Mutating an antibody Fv against a CMP/dCMP-type deaminase domain

The starting design is an antibody Fv modeled against a CMP/dCMP-type deaminase domain-containing protein from Bacteroidota.

Starting design: VH: EVQLLESGGGLVQPGGSLRLSCAASGLFIGNYKFTWVRQAPGKGLEWVSGISRNGDKTYYADSVKGRFTISRDNSKNTLYLQMNSLRAEDTAVYYCAKLNQFLNTINYWGQGTLVTVSS VL: DIQMTQSPSSLSASVGDRVTITCRSSQGIGFELAWYQQKPEKAPQSLIYAALILFSGVPSRFSGSGSGTDFTLTISNLQPEDFATYYCQQNFGYPLTFGGGTKVEIK

Target: MDKHQRFLNAAFEISTTVLPVTKQGARLAALIVYKGKVLSVGTNRKKSHPFQNRYRKNDSAIYLHAETDAIKKALREKDDLSKCTLYIARARGSEKYGFNPGLARPCVGCMRAIVDFGIRKVFYTTNEIGVYEEL

The two are predicted to dock like this:
Amino acid sequence: MDKHQRFLNAAFEISTTVLPVTKQGARLAALIVYKGKVLSVGTNRKKSHPFQNRYRKNDSAIYLHAETDAIKKALREKDDLSKCTLYIARARGSEKYGFNPGLARPCVGCMRAIVDFGIRKVFYTTNEIGVYEEL
Amino acid sequence: EVQLLESGGGLVQPGGSLRLSCAASGLFIGNYKFTWVRQAPGKGLEWVSGISRNGDKTYYADSVKGRFTISRDNSKNTLYLQMNSLRAEDTAVYYCAKLNQFLNTINYWGQGTLVTVSS
Amino acid sequence: DIQMTQSPSSLSASVGDRVTITCRSSQGIGFELAWYQQKPEKAPQSLIYAALILFSGVPSRFSGSGSGTDFTLTISNLQPEDFATYYCQQNFGYPLTFGGGTKVEIK
């Protein structure tokens, strides 16, 4: 198993613990990794934060929260995120019946944050088990 | 709430057989990986066996390979460990454990069932 | 097989202390290490996965760190309920081997 899939599996497991912000909302988690070490963990959160408002596209807040939450927390640890890798995972389903991965491509708002902070390596889950995409 | 309940332990003579059961509640086992872990009296934890989400792959510690068989019955929501050719060194508390969906980390443990192999 | 070496095998500490338990693997395992707690006469309970991530309900005084071959579990502000034996386990590849355990005794 390649190292990107291993980090995405960890992000996926974290995403299964996230309470959706809306009834149809996604469970999302993001990891920022530097030199093989997890620097921060972000999850989608209920409602606005000044940092989040800067980067939301519209009202699709769920996708914006995990990535921007991870970036905000990573900035507490490092001034320069340009050599970091971002991993984004989405979980669908329930613990009773099993979670499956979902498409976790960043929205336009989170893309602006990723570019603004210079993060060049971004990997995210797809709807297919064991398959990820690079942004 | 997720619970795992082992049963089928007991006293058995060397060379004998036992089948351990692990009944799950609060989740459907068909989409999860499971493992058996044992602990001899006064000793540490030892990984014994694992089974993949669909049951298409099984794994065994060298100490039990060829003697133990892990299996599942999704219709009964139950895992099994068939233990044949038992030896004194197999004496332990046996734990059924659920792994994370895509990781190999245990997130739920059963309470354990004692197997004693003795003349 | 990947061998896991835990140290110390036992330690004694007072309530309020900060204790550190180490785990070393015989080869690189990235971040794929878990920590478990076992109280006397009870089944183990899961504490940490992916070297650093707490399971739900685990107190924040527990933390994990490390990658590659060297890992630590730290308990800040040790509490009476933290008297237990702690095990690491590598989750990188089968067989999923455990460390030998560290018994923490409260003075």

Binder residues carry H: (heavy chain) or L: (light chain), target residues have no prefix, and numbering is sequential along each chain. The Fv spans two patches. CDR-H3 and the light chain lie along a helix, from R6 to I14, while CDR-H1 and part of CDR-H3 meet the stretch from E95 to F99.

Every structure and binding outcome here is a computed prediction, not a measurement. Each mutant is built from and compared with the template, the best design so far.

1. H:F28 makes a backbone-to-backbone hydrogen bond with K96, and H:Y108 hydrogen-bonds to E95 and rests against it. How do H:F28W and H:Y108W rate as a change to binding? Harmful, the prediction says. Both hydrogen bonds survive, but H:W108 no longer packs against E95. Extra bulk may fit poorly, though either tryptophan could be responsible.

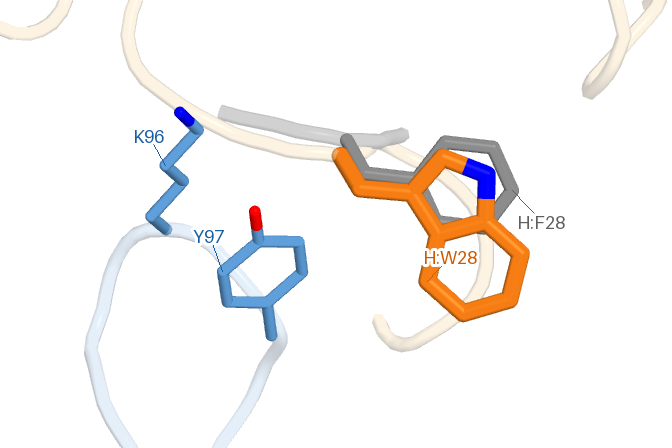
H:F28W beside K96 and Y97, with the old side chain gray, the new one orange and target residues blue. Here and below, any dashes link polar atoms that lie close in one sampled model; a bond that most other predictions lack is treated as absent in the text.

2. The framework residue L:Y49 lies against E13 and I14. What is the binding outcome of L:Y49H? Impaired binding is predicted. Histidine touches only E13. Elsewhere H:K98 gains a salt bridge to E95, but H:V2 leaves E95, H:Y108 loses its hydrogen bond and L:E32 stops packing against R6. The smaller, more polar ring probably leaves hydrophobic I14 less well covered.

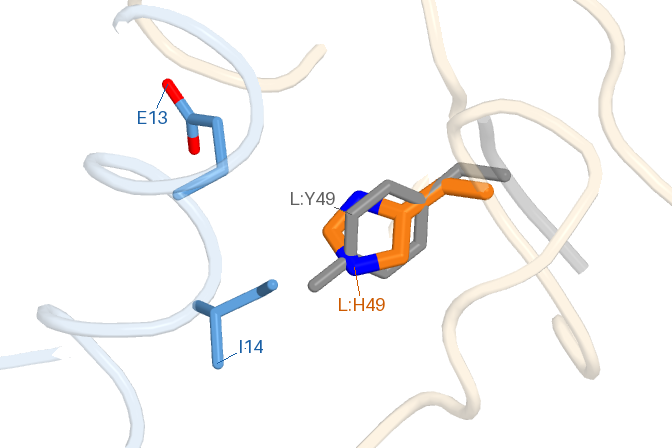
L:Y49H with E13 and I14.

3. H:N31 hydrogen-bonds to the Y97 backbone, and L:F31 in CDR-L1 covers R6, F7 and A10. Do H:N31V and L:F31K hurt or help? They hurt predicted binding badly, and no reliable bound arrangement emerges. Valine's side chain cannot hydrogen-bond, and lysine replaces an aromatic face with a positive charge near R6. Either may contribute.

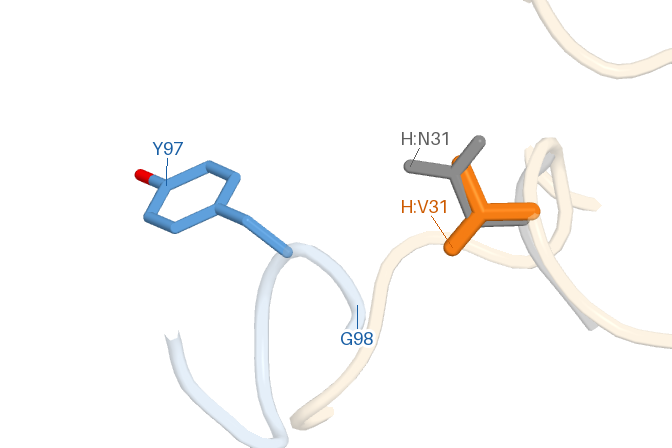
H:N31V laid onto the template's pose, near Y97 and G98.

4. H:Y108, at the end of CDR-H3, both touches and hydrogen-bonds to E95. Is H:Y108H tolerated without loss of affinity? Yes, predicted affinity is about unchanged, and the template stays. Histidine makes no lasting contact with the target, which suggests that the tyrosine's hold on E95 adds little.

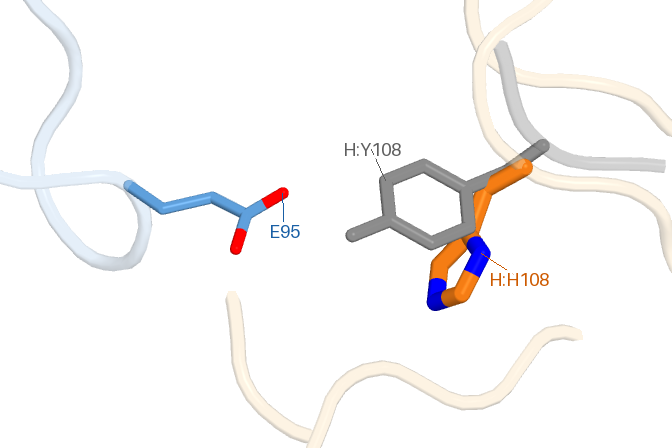
H:Y108H next to E95.

5. L:F92 in CDR-L3 leans on R6 and hydrogen-bonds to it through its own backbone. What happens when the binder carries L:F92E? Modeled binding deteriorates sharply, and the Fv cannot be placed with confidence. Although glutamate could in principle pair with arginine, it removes a ring from R6 and may crowd negative charge near L:E32.

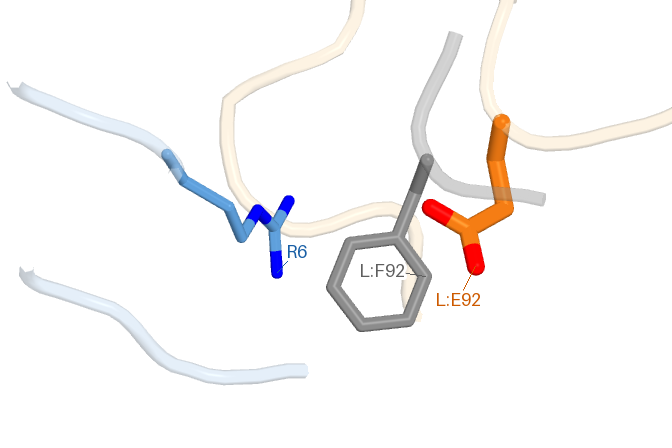
L:F92E next to R6.

6. H:F28 bonds to the K96 backbone, while L:E32 lies against R6 and forms a salt bridge with it. What is the net effect of H:F28I with L:E32T? A net loss in computed binding. H:I28 keeps the backbone bond and adds contact with Y97, but L:T32 only grazes R6. The missing salt bridge is the likelier cause, although the mutations are not tested separately.

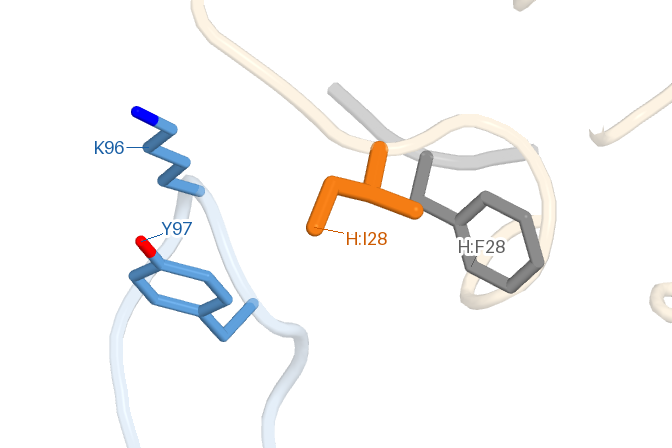
H:F28I with K96 and Y97.

7. With H:F28 bonded to the K96 backbone and H:Y108 holding E95, how does the pair H:F28R and H:Y108H rate? Neutral, by prediction, so neither is carried forward. Arginine preserves the backbone bond and touches Y97, and histidine here hydrogen-bonds to E95. The K96 bond uses only main-chain atoms, which probably explains why it survives such different side chains.

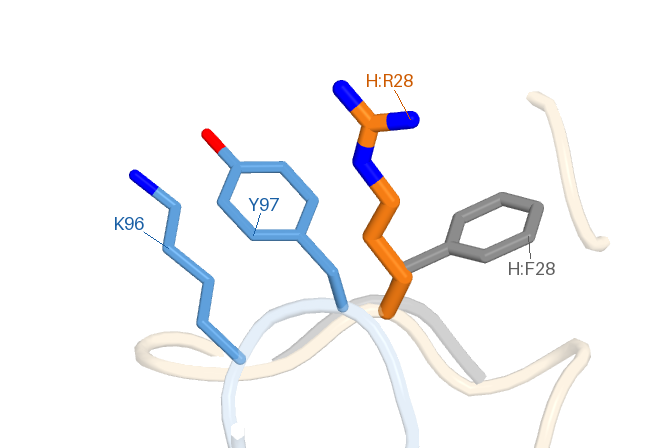
H:F28R with K96 and Y97.

8. In CDR-H3, H:Q101 hydrogen-bonds to the F99 backbone, and H:L103 nestles among N9, A10 and E13. How does binding fare with H:Q101W and H:L103Y? It is predicted to be severely impaired. No dependable complex is found, so the new contacts are unknown. The large rings may not fit against the helix, and glutamine's bonding amide is gone.

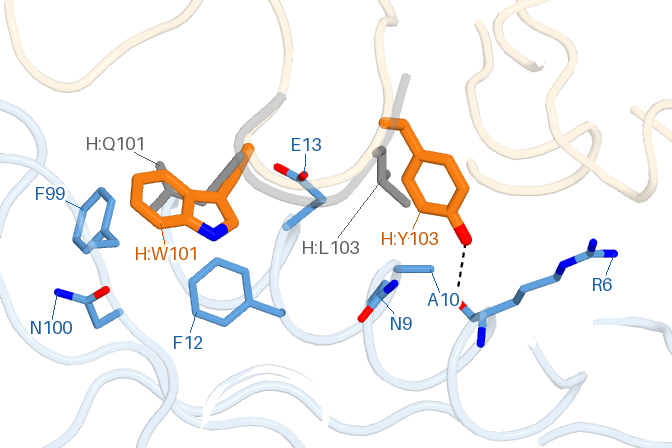
H:Q101W and H:L103Y among N9, A10, F12, E13 and F99.

9. H:Y32 hydrogen-bonds to the E95 backbone and rests on G98, near the backbone bond between H:F28 and K96. Do H:F28Y and H:Y32W help or hurt? They hurt, according to the model. Both bonds persist, and H:W32 spreads over E95, G98 and F99. The contacts do not explain the loss.

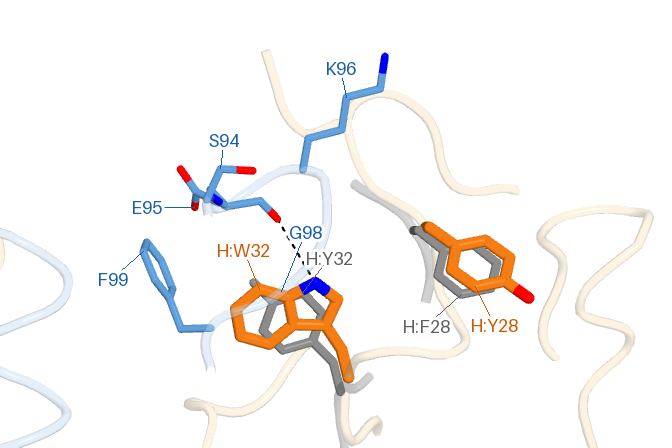
H:Y32W and H:F28Y with S94, E95, K96, G98 and F99.

10. H:F102 in CDR-H3 touches N9, F12, P101 and I129, and its backbone hydrogen-bonds to N9. Is H:F102L tolerated? Yes, predicted affinity even improves, and this mutant becomes the template. Leucine keeps only the packing against N9 and F12. Lost contacts cannot account for a gain, but a smaller side chain may let the loop settle more comfortably.

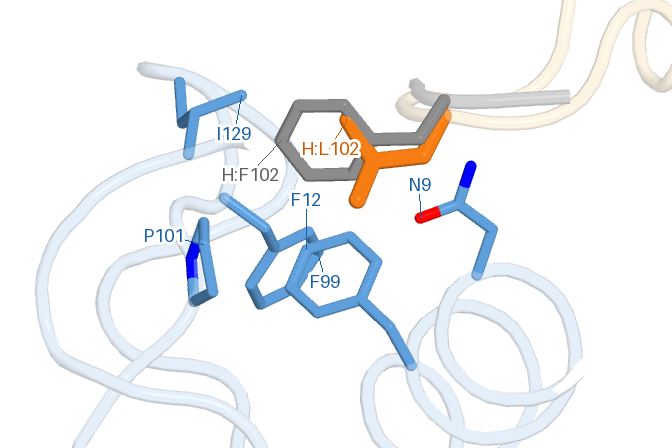
H:F102L with N9, F12, F99, P101 and I129.

11. H:N31 touches Y97 and bonds to its backbone, while H:N100 in CDR-H3 sits against E13. What happens to binding with H:N31Y and H:N100L? It is expected to improve, and both mutations join the template. H:Y31 gives up the hydrogen bond and lies against Y97 and G98. H:L100 still touches E13, which gains hydrogen bonds from the backbones of H:L102 and H:L103. CDR-H3 may be better seated, though neither mutation can be credited alone.

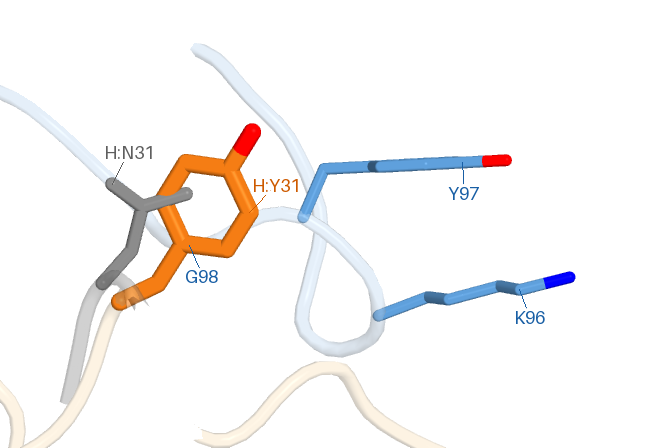
H:N31Y with K96, Y97 and G98.

12. H:Y31 now covers Y97 and G98, whereas L:G30 in CDR-L1 has no consistent partner. What is the net effect of H:Y31S with L:G30L? A net gain in predicted binding, making this the template. Serine restores the bond to the Y97 backbone, and leucine reaches K3 and R6, although H:V2 loses its packing against E95 and H:F28 against K96 and Y97. The gain could come from the restored bond, from leucine covering the aliphatic stems of K3 and R6, or from both.

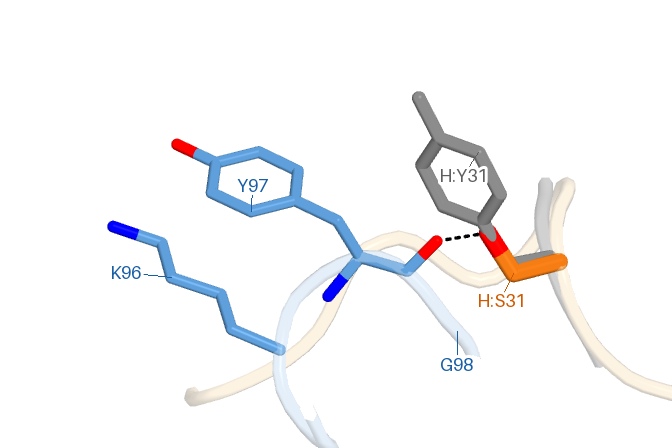
H:Y31S with K96, Y97 and G98.

13. H:Y32 bonds to the E95 backbone and touches E95 and G98. H:L102 meets N9 and F12, with its backbone bonded to E13. How do H:Y32G and H:L102P rate? Very harmful, in the model. Glycine makes no stable contact, and proline keeps the packing but loses the E13 bond, plausibly because it has no backbone NH. H:Q101 also lets go of F12 and F99. New contacts from H:V2, H:S31 and H:R53 do not compensate.

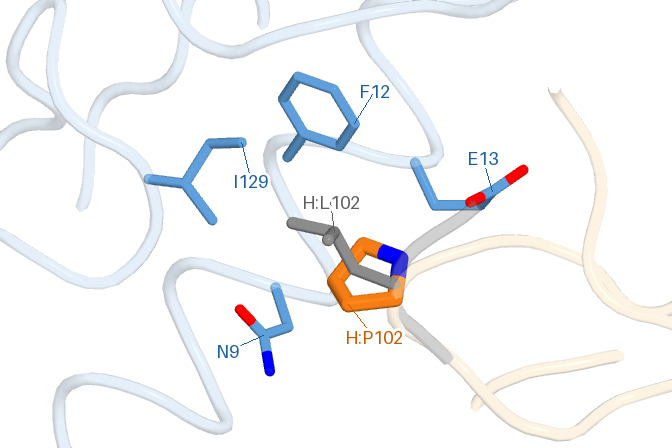
H:L102P with N9, F12, E13 and I129.

14. H:S31 bonds to the Y97 backbone, and H:L102 engages N9, F12 and E13. What is the outcome of H:S31Y with H:L102Y? Predicted binding is impaired. H:Y31 trades the hydrogen bond for contact with Y97 and G98, H:F28 regains its packing, and H:Y32 leaves G98. H:Y102 keeps leucine's contacts and reaches I129, as phenylalanine did. This fits a preference for leucine over a ring, but the loss of serine may also matter.

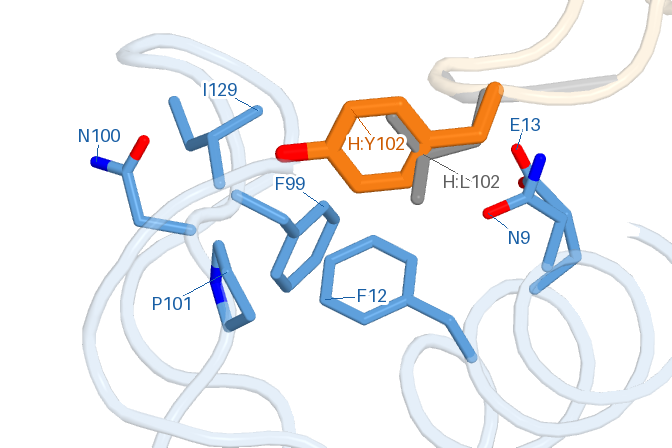
H:L102Y with N9, F12, E13, F99 and I129.

15. L:F92 rests on R6 and bonds to it through the binder's backbone. Does L:F92Y hurt or help? Neither, as computed, so the template stands. Tyrosine keeps both interactions, suggesting that the ring matters and the hydroxyl adds little.

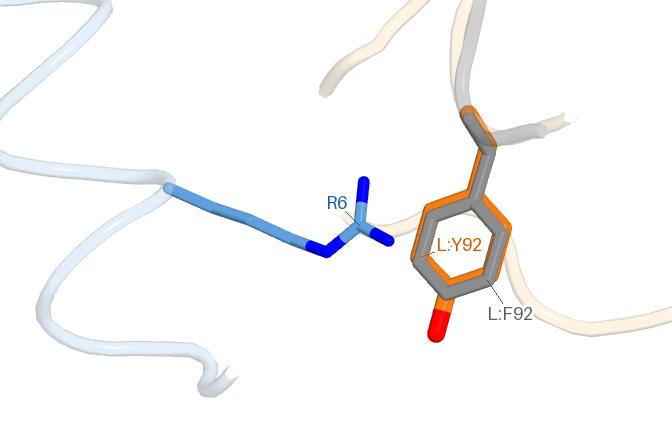
L:F92Y next to R6.

The best design is mutant 12, which differs from the start by H:N31S, H:N100L, H:F102L and L:G30L. It is predicted to bind far better, with a confidently modeled interface.

Final design: VH: EVQLLESGGGLVQPGGSLRLSCAASGLFIGSYKFTWVRQAPGKGLEWVSGISRNGDKTYYADSVKGRFTISRDNSKNTLYLQMNSLRAEDTAVYYCAKLLQLLNTINYWGQGTLVTVSS VL: DIQMTQSPSSLSASVGDRVTITCRSSQGILFELAWYQQKPEKAPQSLIYAALILFSGVPSRFSGSGSGTDFTLTISNLQPEDFATYYCQQNFGYPLTFGGGTKVEIK

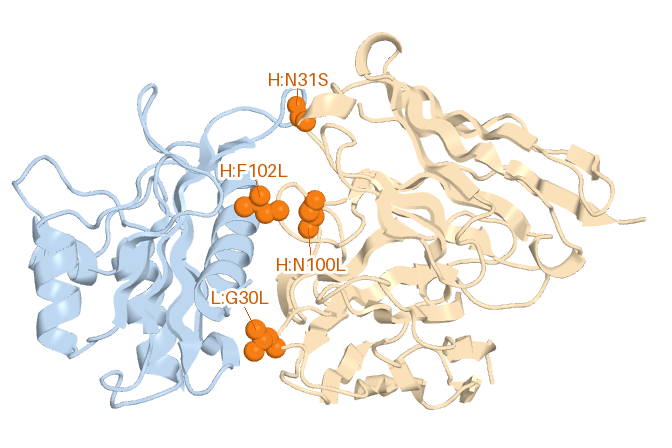
The final complex, with the target pale blue, the binder pale orange and side chains that differ from the start as orange spheres.

What does this target want from a binder? Around R6, the predictions favor aromatic rings at L:31 and L:92, glutamate at L:32 and probably leucine at L:30. Farther along the helix, they prefer tyrosine to histidine at L:49, over I14. In CDR-H3 they favor leucines at H:100, H:102 and H:103, a backbone free to bond with E13, and glutamine at H:101 reaching F99. The loop from E95 to G98 appears best met by hydrogen bonds to its backbone, from serine at H:31, tyrosine at H:32 and the main chain at H:28.

The side chains at H:28 and H:108 look more forgiving, though not of paired tryptophans. The predictions argue against glutamate at L:92 and against aromatic bulk at H:101 to H:103. They also disfavor lysine at L:31, threonine at L:32, glycine or tryptophan at H:32 and proline at H:102, although most of these cautions rest on paired mutations.